# Fitting a helical minibinder to a cyanobacterial 8-oxo-dGTP diphosphatase

A surface rich in glutamate and glutamine poses an awkward chemical problem, because its side chains are already well served by water and a binder must repay the cost of covering them. This site on 8-oxo-dGTP diphosphatase from Cyanophyceae was such a surface, comprising a polar helix, flanking loops and neighbouring strands with a few nonpolar side chains.

Target sequence: MSETSSFPPHKIIGVAVIWNDQKQILIDRRRPEGGMGGLWEFPGGKIEPGETIQECIQREISEELGIVIEVGEHLITIDHSYTNLRVTLTVHHCRHLTGVPQPLESDEIRWVTLEELEQFTFPKANTQIIAVLKGSQG

Starting minibinder, 92 residues: MSAKKYLKKALKILKKALKFDPKKEPKKVRKFLKEAMRELIRAFFKLRAQGKNPKAVAALLVALAFLIKNPKSKKKLKNYVKAVQAVVDATQ

Predicted complex (target, then binder):
């Protein structure tokens, strides 16, 4: 058993671009007091041992929003390496199936069109997601 | 593993949660609820992969999310366990 790896800890974050039948995407706003408070984001969270990425995404969305989704195609993987941490965002298209979304862990949630995303302030990693979404429209 | 087997695993975990007072130990109850949610999600995916109707399991997941948020009612927990049992019994 090798425990001598010097690689920094690696966090895998599942992220959902959740569409409804009106071609709108679900976004949420971080609480004002937390890190990056007031910014909007695509919902998601950290993978746990023994989960697939699809299971991770469904779990996080159920916990955060109280809904059930269908996890669809991969959209983009975004890797960031920091001195003491590697973070990978694994982003999937998802479709809303059932339940009425509630902001169980966020300040506010909204359904917005792809065009309307420009009206909201996102962290830099999330703006890469928006860019890819706009590119796939063309 | 079958969808029913995942549902039975979830039910078993939830029955363990019933052994604790959710007003005194809400974090312990919430941990069991989250463990059960993983098994219900697996049941949900299994049903969908088989082309079966997962509506009942989806409803359990929605309800469980709210119970996880506020796990302090023993009565709500007992009622939820009964709901999961009924879905187990109705699942092939």

All structures and outcomes here were computed predictions, not laboratory measurements. Each step altered the best design so far, called the reference.

## Step 1: I41R

Binder I41, on helix 2, lay against E55, Q58 and R59 of the target helix. Arginine was predicted to be very harmful. It lost target E55, and binder F45 shifted from that helix toward the strands. A long cation probably fitted badly beside target R59.

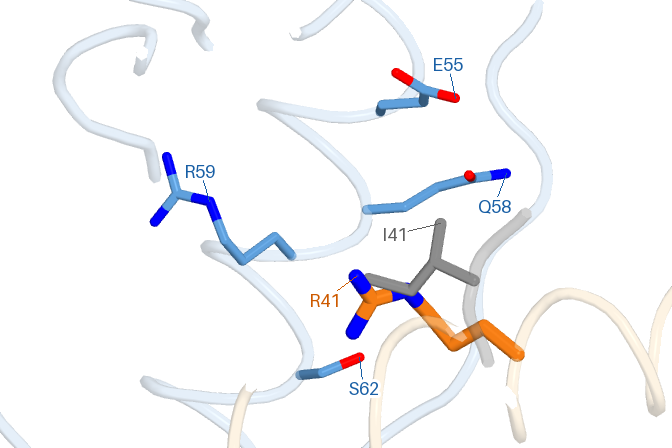
I41R with target E55, Q58, R59 and S62, showing the old side chain in gray, the new in orange and the target in blue. Here and below, any dashes link polar atoms that lie close in one sampled model; a bond that most other predictions lack is treated as absent in the text.

## Step 2: F66W

On binder helix 3, F66 rested on target loop residues Q102 and L104. Predicted binding was weaker with tryptophan. It kept only Q102, suggesting that the larger ring could not settle against the leucine.

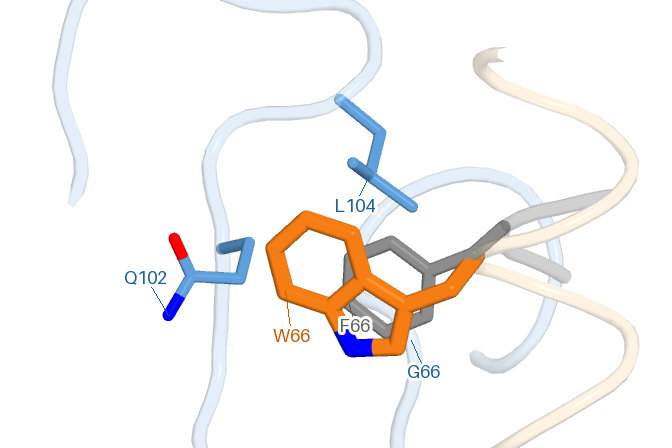
F66W with target G66, Q102 and L104.

## Step 3: I41T

Threonine replaced the isoleucine that spanned target E55, Q58 and R59. The variant was inferior by the score. T41 no longer reached R59, and a new salt bridge from binder K34 to target E63 apparently did not repay the lost nonpolar surface.

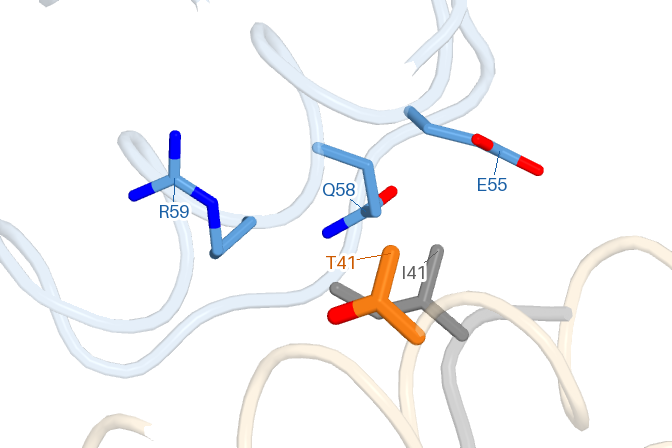
I41T beside target E55, Q58 and R59.

## Step 4: R38E

Binder R38, on helix 2, formed a salt bridge with target E48. Reversing its charge was predicted to diminish binding. The glutamate sat near target E48 and E51, presumably turning attraction into repulsion.

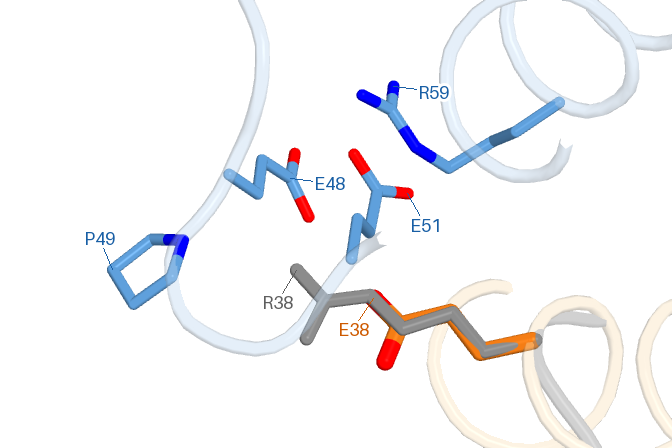
R38E with target E48, P49, E51 and R59.

## Step 5: R42W

One turn along, binder R42 paired with target E55 and hydrogen-bonded to the backbone of target G50. Tryptophan made predicted binding much weaker. The ring leaned on E55 but replaced neither polar interaction, and binder F45 slid toward the strands. Both changes probably contributed.

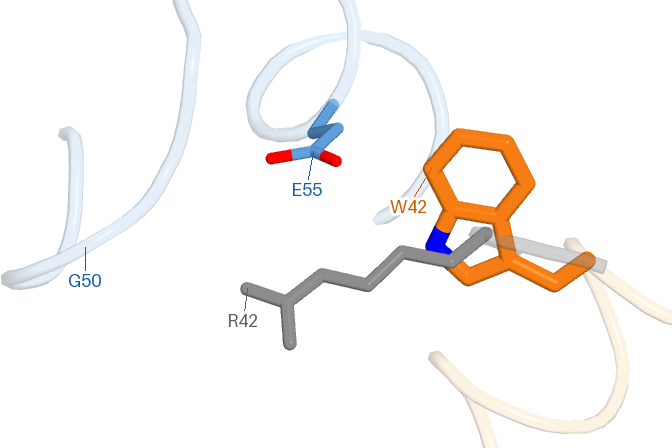
R42W with target G50 and E55.

## Step 6: R42H

Histidine next replaced the arginine linking target G50 and E55. This was predicted to be harmful. H42 hydrogen-bonded to E55, perhaps explaining a smaller penalty than tryptophan's, but the shorter, largely neutral side chain lost the salt bridge and the bond to G50.

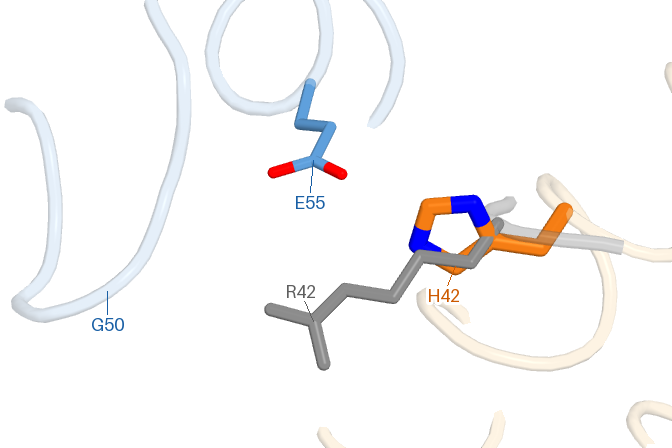
R42H with target G50 and E55.

## Step 7: K34S, L61M and V62A

Three substitutions came together. On binder helix 2, K34 grazed target E63. On helix 3, L61 lay against target V68, while V62 only skimmed target G66, I67, V68, T98 and G99. The combination was superior by the score and became the reference.

S34 hydrogen-bonded to E63, M61 kept V68, and A62 merely brushed G66. Binder R38 gained a salt bridge to target E51, although I41, R42 and F45 lost target E55, G50 and Q54, respectively. The serine's bond may have helped, but no substitution could be credited alone.

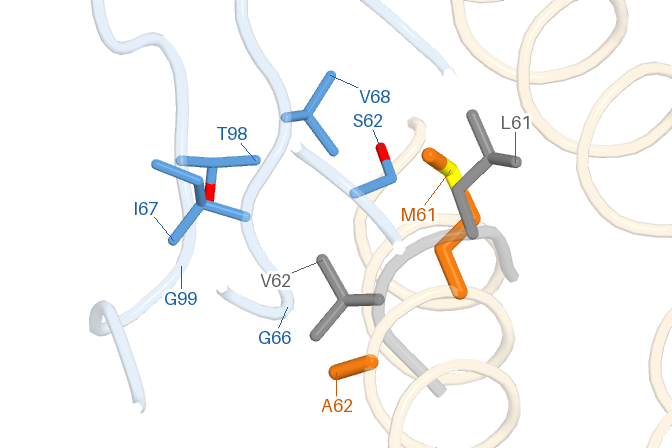
V62A and L61M with target S62, G66, I67, V68, T98 and G99.

## Step 8: I41V

In the new reference, binder I41 touched target Q58 and R59. Trimming it to valine was predicted to diminish binding. V41 held only Q58, so it was probably too short in this arrangement.

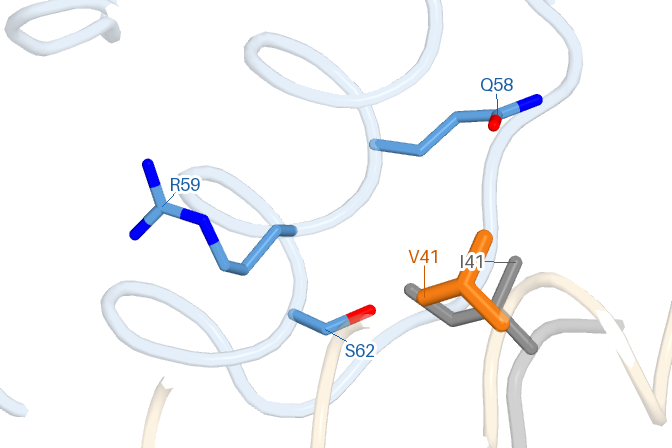
I41V with target Q58, R59 and S62.

## Step 9: I68E

Binder I68, on helix 3, leaned on target E63. Glutamate was predicted to be very harmful. The binder could no longer be placed reliably, leaving no contacts to interpret, though repulsion from E63 was a plausible cause.

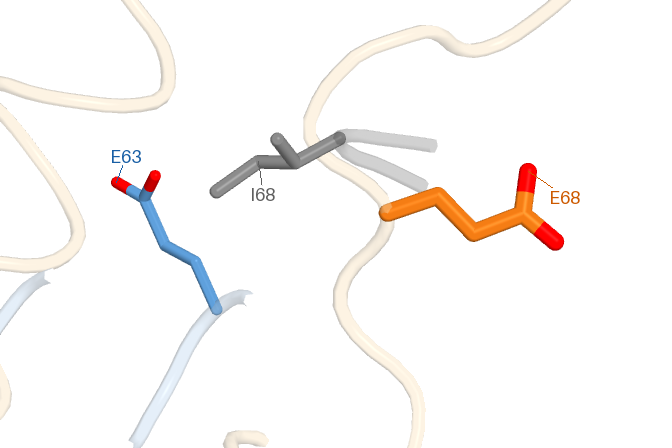
I68E near target E63, with the variant laid onto the reference pose.

## Step 10: A62I

Binder A62 made only glancing contact with target G66. Isoleucine was predicted to boost binding and was carried forward. It nestled against target G66, I67, V68 and T98, while binder I41, R42 and F45 regained target E55, G50 and Q54. Filling this space under helix 3 seemed to reseat helix 2 as well.

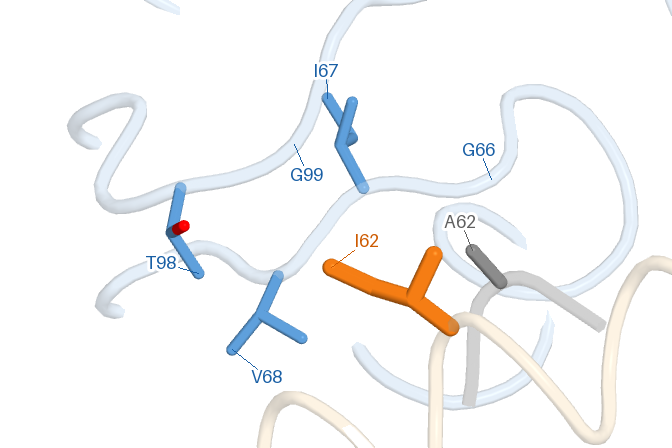
A62I with target G66, I67, V68, T98 and G99.

## Step 11: F45L

The ring of binder F45, on helix 2, covered target Q54, E55 and Q58. Leucine was predicted to be harmless but no real gain, so the reference kept phenylalanine. L45 touched only E55, suggesting that the ring's wider coverage added little.

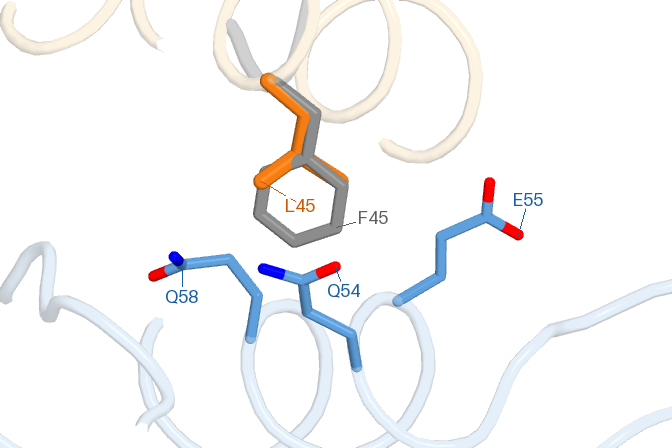
F45L with target Q54, E55 and Q58.

## Step 12: I41W

Binder I41, again touching target E55, Q58 and R59, became tryptophan. The result was far inferior by the score. W41 hydrogen-bonded to Q58 but lost R59, and binder R42 let go of target G50. As with arginine, bulk here probably displaced neighbouring contacts.

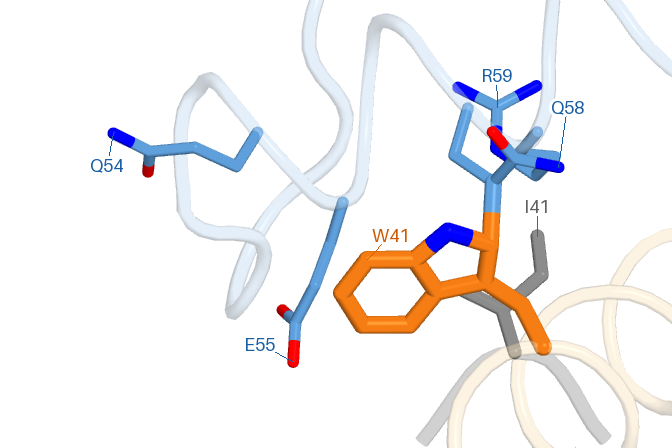
I41W with target Q54, E55, Q58 and R59.

## Step 13: I41N

Asparagine put an amide where isoleucine met target E55, Q58 and R59. Predicted binding was weaker. N41 kept Q58 and R59 and hydrogen-bonded to the E55 backbone, while binder M61 lost target V68. The new bond probably did not cover the cost of burying a polar group.

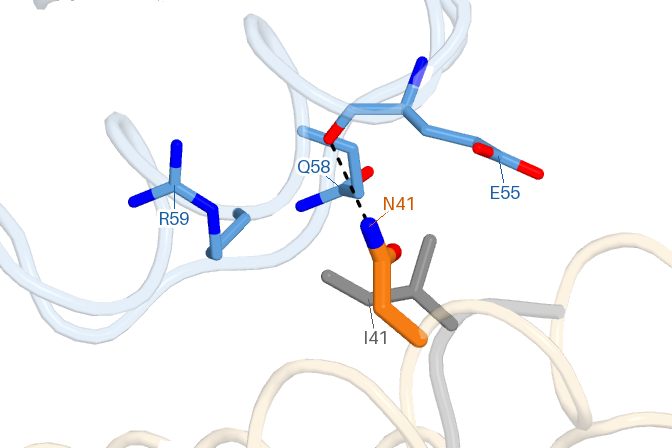
I41N with target E55, Q58 and R59.

## Step 14: I41V

With binder I62 now present, valine replaced the isoleucine lying across target E55, Q58 and R59. The substitution was predicted to be helpful and entered the reference. V41 kept all those partners, while binder M37 added contact with target E63 and R42 settled against target E55.

Only binder position 62 distinguished this variant from that of step 8. With isoleucine there, the smaller valine may have let helix 2 sit more snugly.

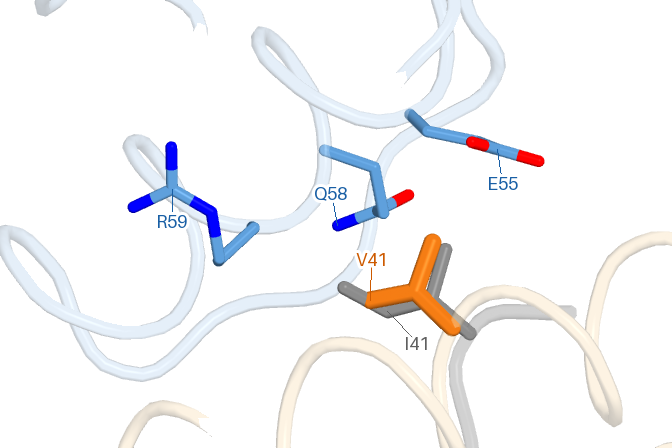
I41V with target E55, Q58 and R59.

## Step 15: F44H, M61N and I62W

Binder F44 on helix 2 and M61 and I62 on helix 3 all converged on target V68. Replacing them with histidine, asparagine and tryptophan was predicted to diminish binding sharply. No dependable arrangement of the complex emerged. Added polarity and bulk may have disrupted this nonpolar cluster, but their effects could not be separated.

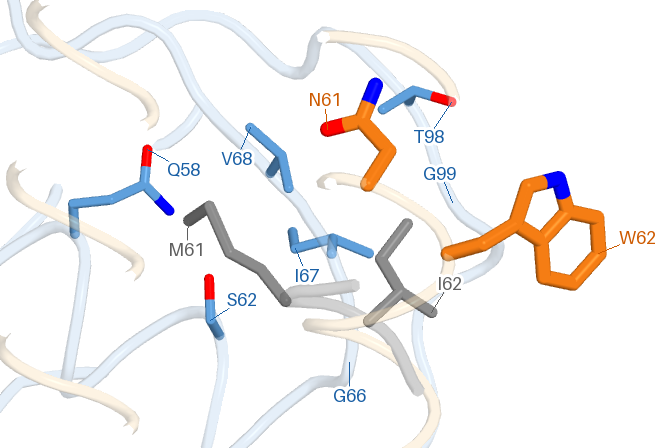
I62W and M61N laid onto the reference pose, with target Q58, S62, G66, I67, V68, T98 and G99.

## Step 16: A65Y

Binder A65, on helix 3, sat just within reach of target S62, E63, G66 and L104. With tyrosine, predicted binding was much weaker. The binder's placement became uncertain, plausibly because a space that accepted a methyl group had no room for a ring.

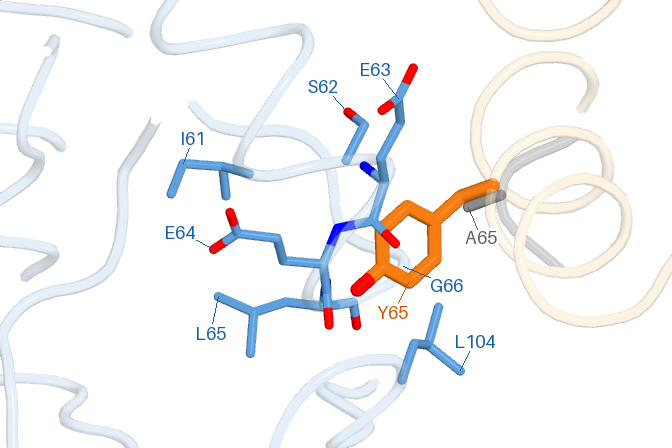
A65Y laid onto the reference pose, with target I61 through G66 and L104.

## Step 17: I62L

Binder I62 fitted against target G66, I67, V68 and T98. Its isomer leucine was inferior by the score. L62 kept I67 and V68 but traded G66 and T98 for target G99, and binder A58 lost target V68. With size unchanged, the position of the branch probably mattered.

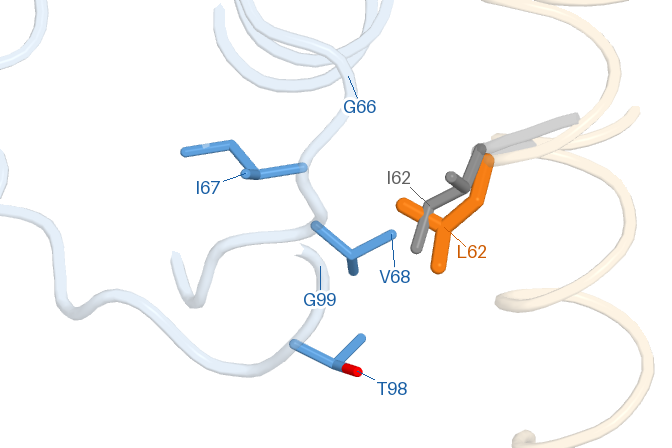
I62L with target G66, I67, V68, T98 and G99.

## The final design: K34S, I41V, L61M and V62I

The reference from step 14 was the best overall. It was far superior to the start by the score, and its interface was predicted with confidence.

Final sequence: MSAKKYLKKALKILKKALKFDPKKEPKKVRKFLSEAMRELVRAFFKLRAQGKNPKAVAALMIALAFLIKNPKSKKKLKNYVKAVQAVVDATQ

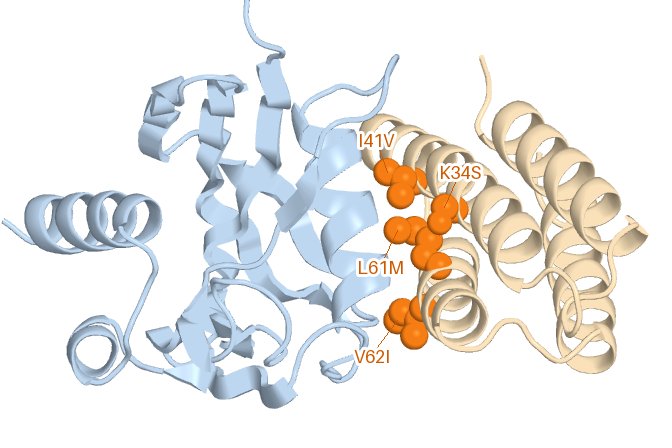
The final complex, with the target pale blue, the binder pale orange and side chains that differ from the start as orange spheres.

## What this target wants from a binder

Along binder helix 2, the predictions favored a compact nonpolar residue at 41, lying across target E55, Q58 and R59. Valine beat isoleucine there when binder position 62 was isoleucine, but lost when it was alanine. Arginines were favored at binder positions 38 and 42, near the target's acidic loop and E55, whereas position 45 accepted phenylalanine or leucine. Binder S34 offered a hydrogen bond to target E63, though its benefit, like that of M61, was never isolated.

On helix 3, the predictions favored isoleucine at 62, joining binder F44, A58 and M61 in a nonpolar cluster around target V68. They also favored keeping binder A65 small, F66 against target L104 and I68 nonpolar beside target E63. They argued against bulky or polar residues at binder position 41, rings at 42 and 65, a larger ring at 66, and acidic side chains facing the target's glutamates.